Researcher: The target is a RidA family protein from Clostridia.

Target sequence: MEIQRFDKRPGCSRVVIHNHVAYFTGHVAAGKQPTLREQGEAVLKRYDELFERFGLKKENILYSNAYVQDISKYKEEFEPIFNEWCGTENAPAGVTVQALCADPDYLLELALIVATD

Starting minibinder: GKKDVEKLVEEAIKEVKEEGSVTVTFETKEQALAFLRALKEKSEKVEGLDELKVDFEKKDDSFYVEPKKGDPISFYVRLKDGKPAVVLSSLVS

Co-folded model of the target and the binder:
Amino acid sequence: MEIQRFDKRPGCSRVVIHNHVAYFTGHVAAGKQPTLREQGEAVLKRYDELFERFGLKKENILYSNAYVQDISKYKEEFEPIFNEWCGTENAPAGVTVQALCADPDYLLELALIVATD
Amino acid sequence: GKKDVEKLVEEAIKEVKEEGSVTVTFETKEQALAFLRALKEKSEKVEGLDELKVDFEKKDDSFYVEPKKGDPISFYVRLKDGKPAVVLSSLVS
Repeated sequence: MEIQRFDKRPGCSRVVIHNHVAYFTGHVAAGKQPTLREQGEAVLKRYDELFERFGLKKENILYSNAYVQDISKYKEEFEPIFNEWCGTENAPAGVTVQALCADPDYLLELALIVATD
Repeated sequence: GKKDVEKLVEEAIKEVKEEGSVTVTFETKEQALAFLRALKEKSEKVEGLDELKVDFEKKDDSFYVEPKKGDPISFYVRLKDGKPAVVLSSLVS
């Protein structure tokens, strides 16, 4: 099947779709809100807009990669909103690890892999 | 006028930086094209927008933009409730 690339910039596509799977670039909170919870909410809002655009369903998320600057805050500030956002009956596979993003003002970066059908 | 459209572009770029994305709707396609022309004038680089060839009924085509002020963005066009719209989205990753 043809590889489709959307929202390209030098060196990166926002999403690559191939063989019924969408691979998203990592998304951060563009507004650099002060807390992990607020940045998490902003990142999920960005994904809502992308899911609407590409006709994707949260139940079809296959895998999540979450990179969190301070992992000690993950369970209280991000995990509950992520679980509510995607629903727990069809929860994706995934990993959450502590990492510094390219800009230290980003407290979270989230990359999703989503089935398109 | 031209000054009003330029202000609308500046406000949209600011909102993209703060919210990650913004949708701007217009009463006519010509107003949306004027917005895109002003966006091009306020940008260091706009890929693929030569001659303002956009299809408001095909929303998976997008264009890369480096504003003179602000982070890189993409935009695409669509119809929203039957009216032309420009959707701008941050490419910060």

All structures and binding outcomes here are computed, not measured.

The first variant of the binder is p.Glu19Ile + p.Ser21Pro + p.Ser90Thr. Glu19 forms a salt bridge with target Lys45, Ser21 grazes target Glu49, and the Ser90 backbone hydrogen-bonds to target Arg14 and Arg46. What happens?

Modeller: Predicted binding weakens sharply, so the starting design remains our reference. Ile19 only rests against Lys45, Pro21 meets target Lys45, Arg46 and Glu49, and Thr90 adds a hydrogen bond to Arg46. Losing the salt bridge or putting proline in a strand could be costly, but the effects cannot be separated.

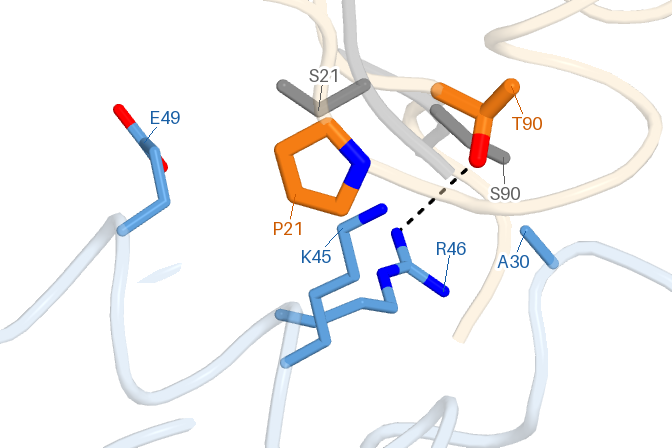
Binder p.Ser90Thr and p.Ser21Pro, with old side chains gray, new ones orange, and target Ala30, Lys45, Arg46 and Glu49 blue. Dashes in these pictures mark polar contacts in a single prediction; some don't hold up in repeat predictions, and the text doesn't count them.

Researcher: What about p.Lys17Tyr? This helix residue makes a backbone hydrogen bond with target Gly31.

Modeller: Predicted binding is essentially unchanged, and the reference stays. Tyr17 only skims target Ala30 and Gly31, suggesting that the original bond contributes little.

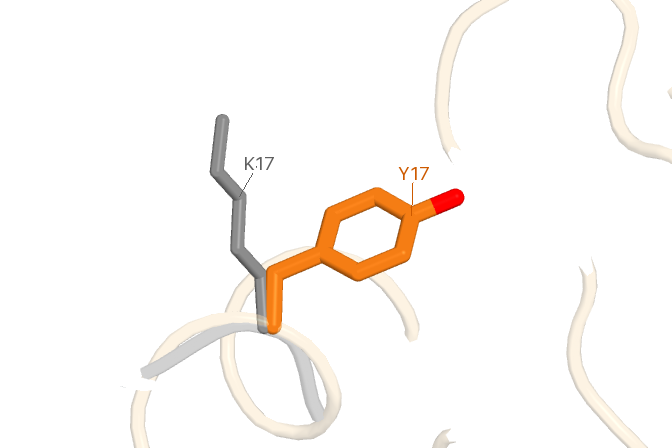
Binder p.Lys17Tyr, with no target residue near enough to draw.

Researcher: Next is p.Ser74Gln, in the fourth strand, where serine hydrogen-bonds to target Asp7 and Arg14.

Modeller: This is predicted to strengthen binding and becomes the reference. Gln74 lies against Asp7 and still bonds to Arg14. Along the same strand, binder Tyr76 gains contact with target Glu49, and binder Lys80 pairs with target Glu52. The longer side chain may seat the whole strand better.

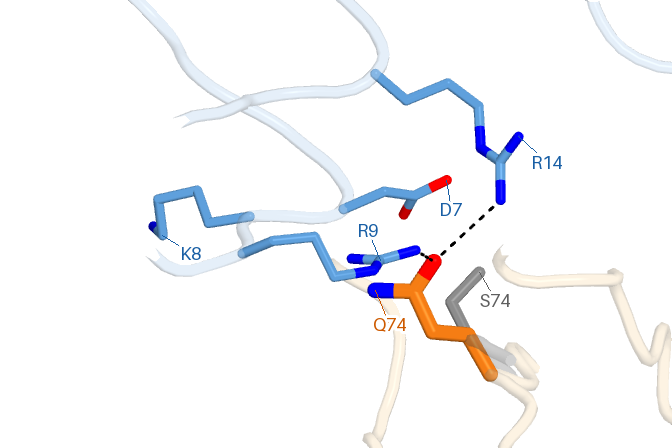
Binder p.Ser74Gln near target Asp7, Lys8, Arg9 and Arg14.

Researcher: And p.Asp61Gly? This loop aspartate touches target Phe6 and hydrogen-bonds to the backbone of target Asp7, despite their like charges.

Modeller: It is predicted to weaken binding greatly. The complex has no reliable placement, so new contacts cannot be read. Glycine may both remove an anchor and loosen the loop.

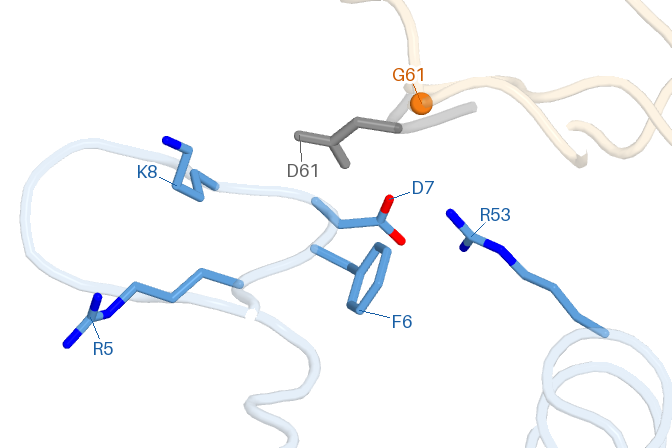
Binder p.Asp61Gly near target Phe6, Asp7 and Arg53.

Researcher: How does p.Asp61Gln + p.Gln74Ser fare? Both original residues contact target Asp7, and Gln74 also bonds to target Arg14.

Modeller: The pair is predicted to weaken binding. Gln61 finds no lasting partner, while Ser74 bonds to Asp7 but not Arg14. Reversing the earlier gain could account for this, leaving the share of Gln61 uncertain.

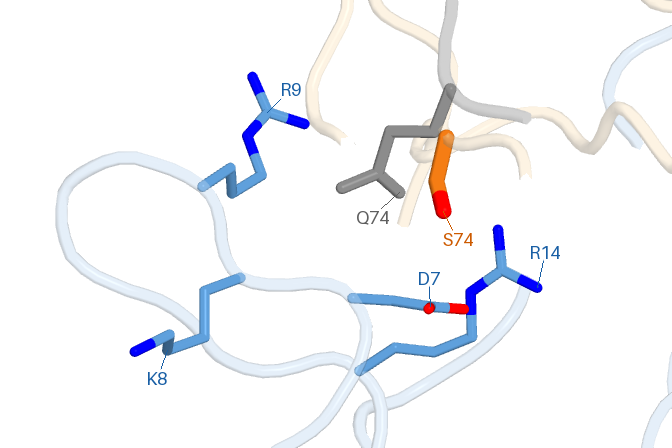
Binder p.Gln74Ser near target Asp7, Arg9 and Arg14.

Researcher: Consider p.Tyr76Phe. The tyrosine hydrogen-bonds to target Glu49 and lies against it and target Arg53, both in a helix.

Modeller: The model predicts much weaker binding. Phe76 keeps the Arg53 contact but loses Glu49. Only a hydroxyl has been removed, so its bond to the carboxylate is probably important.

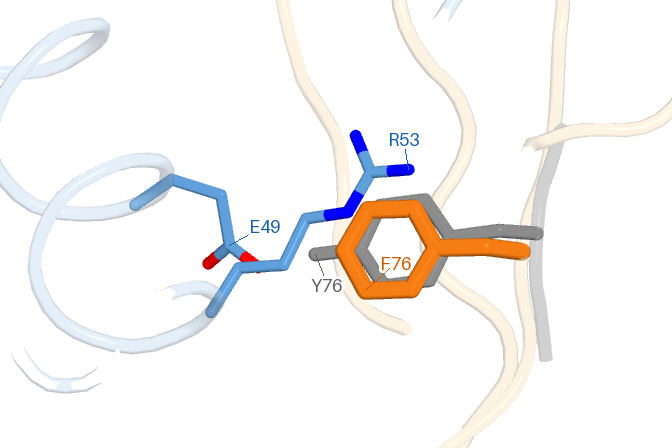
Binder p.Tyr76Phe beside target Glu49 and Arg53.

Researcher: What of p.Leu8Glu + p.Arg78Ser? Leu8, in the first helix, has no stable target contact, while Arg78 forms a salt bridge with target Glu52.

Modeller: Predicted binding weakens substantially. Neither new residue engages the target. Serine lacks the reach and charge to pair with Glu52, though Glu8 might also disturb the binder's fold.

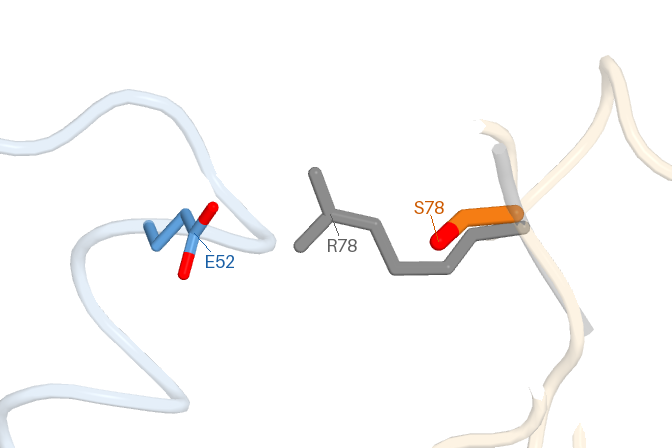
Binder p.Arg78Ser opposite target Glu52.

Researcher: Now p.Asp60Tyr + p.Ser93Gln. Asp60 brushes target Arg53, and the terminal Ser93 shares a backbone hydrogen bond with target Val28.

Modeller: Together they are predicted to strengthen binding, and both enter the reference. Tyr60 nestles against target Phe6, Arg53 and Phe54, a plausible site for an aromatic ring. Gln93 keeps the Val28 bond and reaches far enough to hydrogen-bond to target Thr25. Either could be responsible.

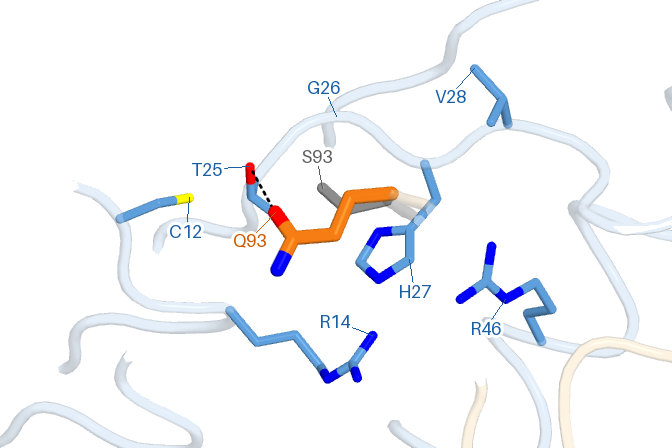
Binder p.Ser93Gln near target Arg14, Thr25 and Val28.

Researcher: What does p.Tyr64Glu do? This strand tyrosine leans on target Arg9.

Modeller: It is predicted to weaken binding markedly, even though Glu64 forms a salt bridge with Arg9. A ring against the arginine may be worth more than a charge pair, which must compete with water.

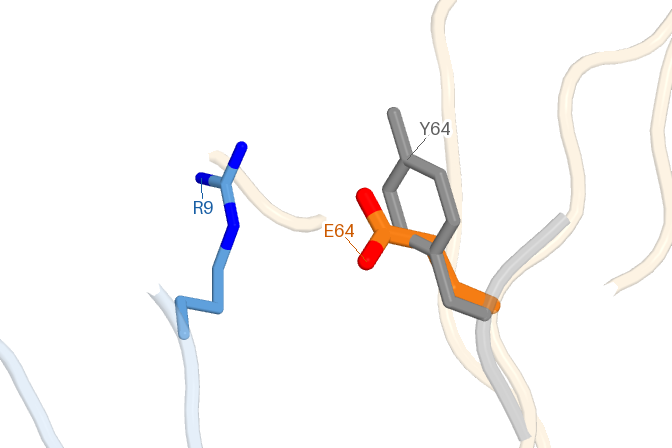
Binder p.Tyr64Glu beside target Arg9.

Researcher: And p.Tyr60Gln, replacing the ring that touches target Phe6, Arg53 and Phe54?

Modeller: Binding is predicted to be far weaker. Gln60 makes only glancing contact with Arg53, and neighboring binder Lys59 loses its hydrogen bonds to that residue. In this reference, the ring appears to help hold the loop against the target.

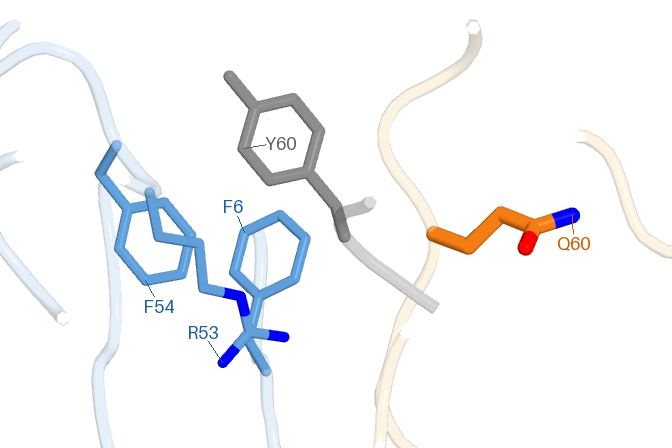
Binder p.Tyr60Gln near target Phe6, Arg53 and Phe54.

Researcher: Then comes p.Thr23Leu + p.Tyr60Asp + p.Ser89Glu. Thr23 has no regular partner, Tyr60 occupies that same patch, and Ser89 lightly touches target Arg14 and Glu49.

Modeller: This variant is predicted to strengthen binding, and all three substitutions carry forward. Glu89 forms salt bridges with target Arg14 and Arg46, while Leu23 just reaches Glu49. The Asp60 backbone bonds to target Arg53, and binder Asp61 regains contact with target Phe6 and Asp7. A carboxylate between arginines is an attractive explanation and may offset the lost ring, but its effect is not isolated.

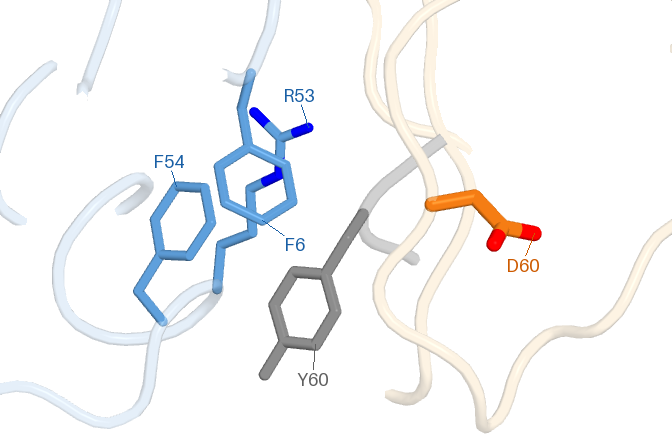
Binder p.Tyr60Asp near target Phe6, Arg53 and Phe54.

Researcher: How about p.Tyr76Arg + p.Val92Thr + p.Gln93Met? Tyr76 bonds to target Glu49, Val92 rests on target Ala30 and Tyr106, and Gln93 contacts target Thr25 and Val28.

Modeller: A large weakening of binding is predicted. Arg76 pairs with Glu49 but brings positive charge close to target Arg53. Thr92 keeps valine's contacts, and Met93 additionally touches target Arg9 and Arg14. Repulsion at position 76 or a polar group at 92 may outweigh these additions.

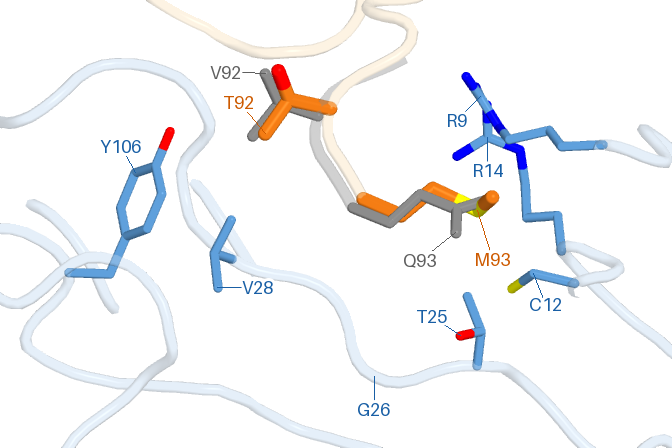
Binder p.Gln93Met and p.Val92Thr near target Arg9, Arg14, Thr25 and Tyr106.

Researcher: Next is p.Asp60Phe + p.Lys80Gln. The Asp60 backbone bonds to target Arg53, and Lys80 has a salt bridge to target Glu52.

Modeller: These are predicted to weaken binding. Phe60 covers target Phe6, Arg53 and Phe54, but Gln80 loses Glu52, and binder Asp61 lets go of target Phe6 and Asp7. The ring's benefit may be too small to cover those losses.

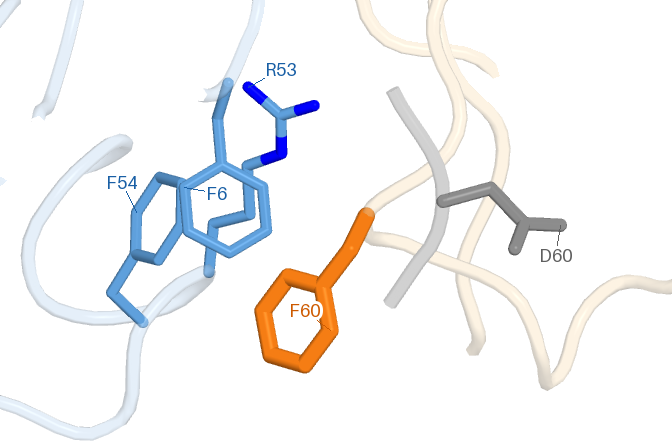
Binder p.Asp60Phe near target Phe6, Arg53 and Phe54.

Researcher: What does p.Tyr76Phe do in the present reference, where tyrosine still bonds to target Glu49 and touches target Arg53?

Modeller: Once more, predicted binding weakens steeply. This time the ring touches both residues yet cannot make the hydrogen bond, which strengthens the case for the hydroxyl.

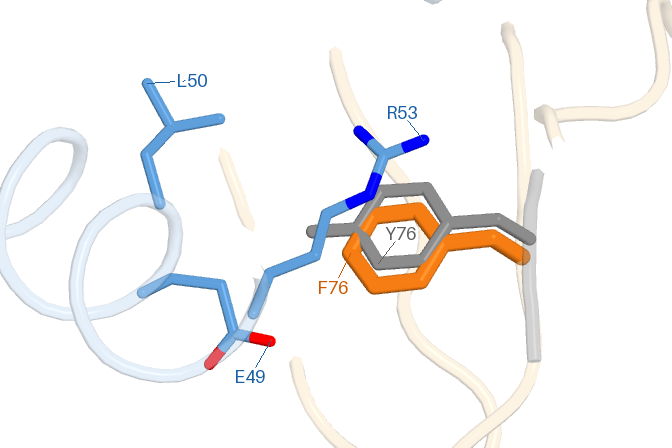
Binder p.Tyr76Phe beside target Glu49, Leu50 and Arg53.

Researcher: And p.Tyr76Glu + p.Arg78Tyr? Both original residues engage target Glu49 and Arg53, with Arg78 making salt bridges to Glu49 and target Glu52.

Modeller: They are predicted to weaken binding severely, and the binder shifts position. Glu76 pairs with target Arg46 but approaches the like-charged target Asp7. Tyr78 hydrogen-bonds to Glu52 without supplying a positive charge. The charge pattern probably no longer matches the target helix.

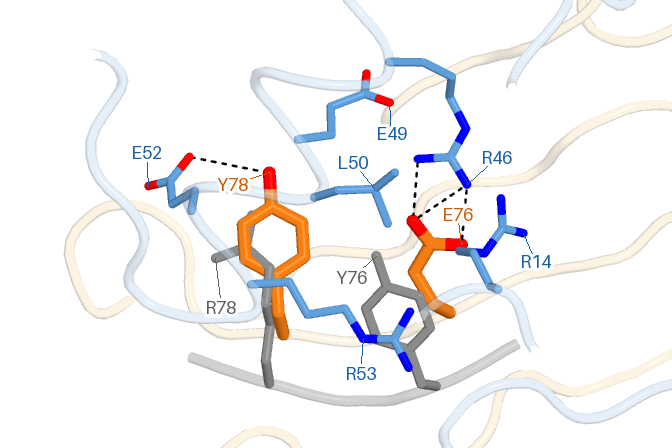
Binder p.Tyr76Glu and p.Arg78Tyr near target Arg46, Glu49, Glu52 and Arg53.

Researcher: Take p.Asp61Lys + p.Ser62Pro + p.Gln74Ser. All three original residues contact target Asp7, and Gln74 bonds to target Arg14.

Modeller: The prediction is for far weaker binding. Lys61 and Ser74 have no persistent partners, and Pro62 touches target Arg53 instead. Although lysine might seem a natural match for Asp7, the grip on that target loop apparently depends on specific hydrogen bonds, which this combination removes.

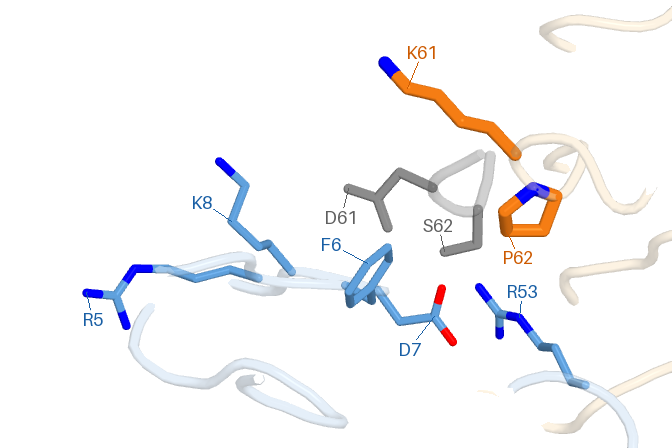
Binder p.Asp61Lys and p.Ser62Pro near target Phe6, Asp7 and Arg53.

Researcher: What about p.Leu23Ile, in the first strand, where leucine grazes target Glu49?

Modeller: Predicted binding stays about level, and the reference keeps leucine. Isoleucine makes the same marginal contact, so the branching seems to matter little here.

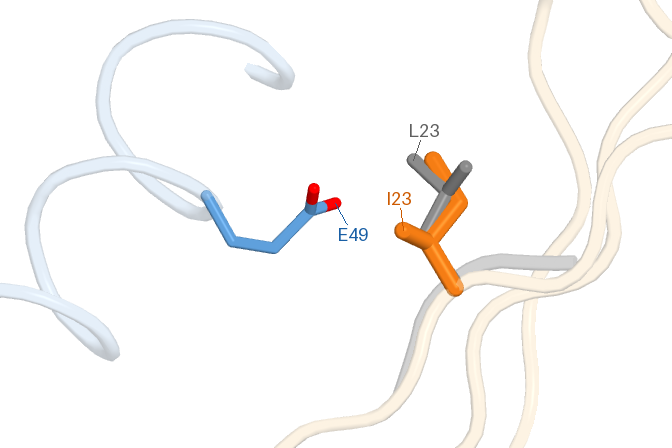
Binder p.Leu23Ile near target Glu49.

Researcher: How does p.Glu18Tyr + p.Arg78Trp compare? The Glu18 backbone bonds to target Gly31 and Gln33, and Arg78 pairs with target Glu49 and Glu52.

Modeller: It is predicted to weaken binding considerably. Tyr18 keeps the Gly31 bond and lies against Gln33, while Trp78 merely rests on Glu52. The missing salt bridges are a likely cause, although every replacement of Arg78 comes with another substitution.

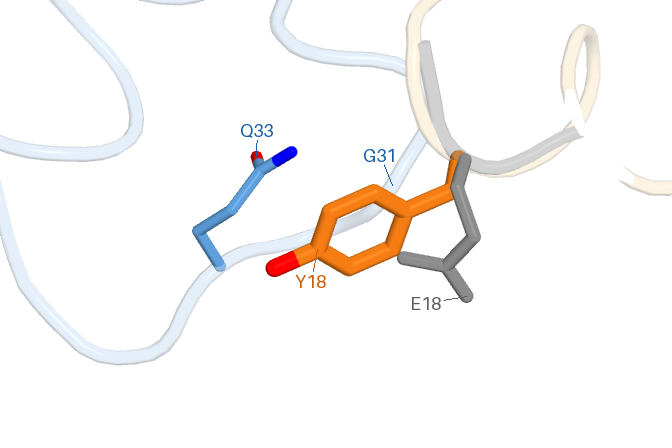
Binder p.Glu18Tyr beside target Gly31 and Gln33.

Researcher: And p.Lys17Met + p.Glu18Lys + p.Lys80Ile? Lys17 skims target Ala30 and Gly31, Glu18 bonds to target Gly31 and Gln33, and Lys80 pairs with target Glu52.

Modeller: Predicted binding weakens greatly. Met17 remains peripheral, Lys18 loses the backbone bonds, and Ile80 has no steady partner. Since position 17 tolerates tyrosine, the other two substitutions are the likelier causes.

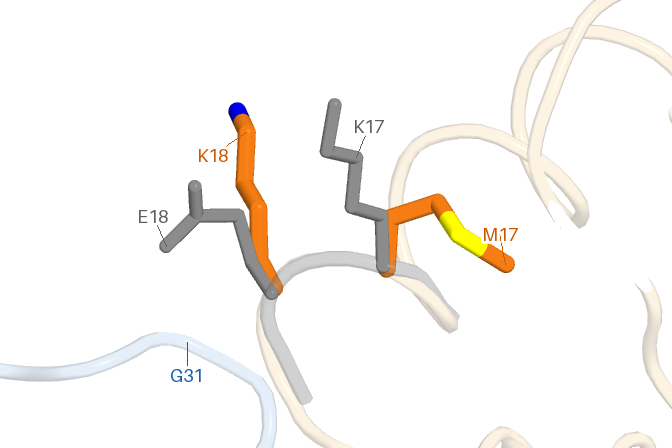
Binder p.Glu18Lys and p.Lys17Met near target Gly31.

Researcher: Which design comes out best overall?

Modeller: The current reference, carrying p.Thr23Leu + p.Ser74Gln + p.Ser89Glu + p.Ser93Gln, with position 60 back at aspartate. It is predicted to bind far more strongly than the starting design, with a confidently modelled interface.

Final sequence: GKKDVEKLVEEAIKEVKEEGSVLVTFETKEQALAFLRALKEKSEKVEGLDELKVDFEKKDDSFYVEPKKGDPIQFYVRLKDGKPAVVLESLVQ

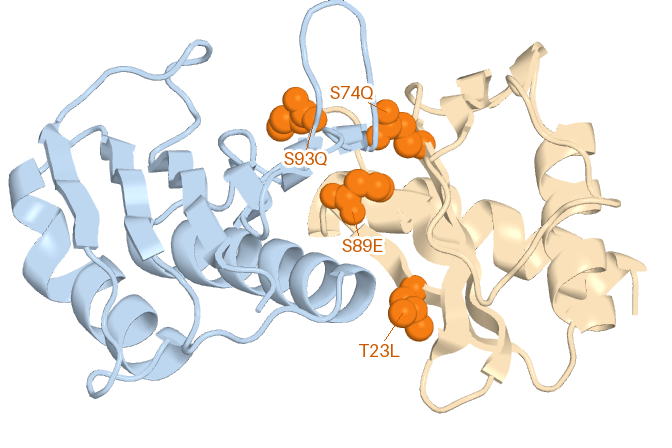
The final complex, with the target pale blue, the binder pale orange and side chains differing from the start as orange spheres.

Researcher: What does this target want from a binder?

Modeller: The predictions favor a strand that matches the target's charged helix: Tyr76 with its hydroxyl on target Glu49, and positive Arg78 and Lys80 facing target Glu52. They favor Gln74 at target Asp7 and Arg14, Asp61 against the target's Phe6 and Asp7 loop, and an aromatic Tyr64 on target Arg9.

With less certainty, because they change only in combinations, they favor acidic Glu89 between target Arg14 and Arg46, Glu19 opposite target Lys45, nonpolar Val92 at target Tyr106, and Gln93 by target Thr25. Positions 17 and 23 tolerate the single swaps tried, while position 60 depends on context.

The predictions argue against removing the Tyr76 hydroxyl, neutralizing positions 78 and 80, placing glycine at 61, or trading a well-seated tyrosine for a charged residue just to gain a salt bridge.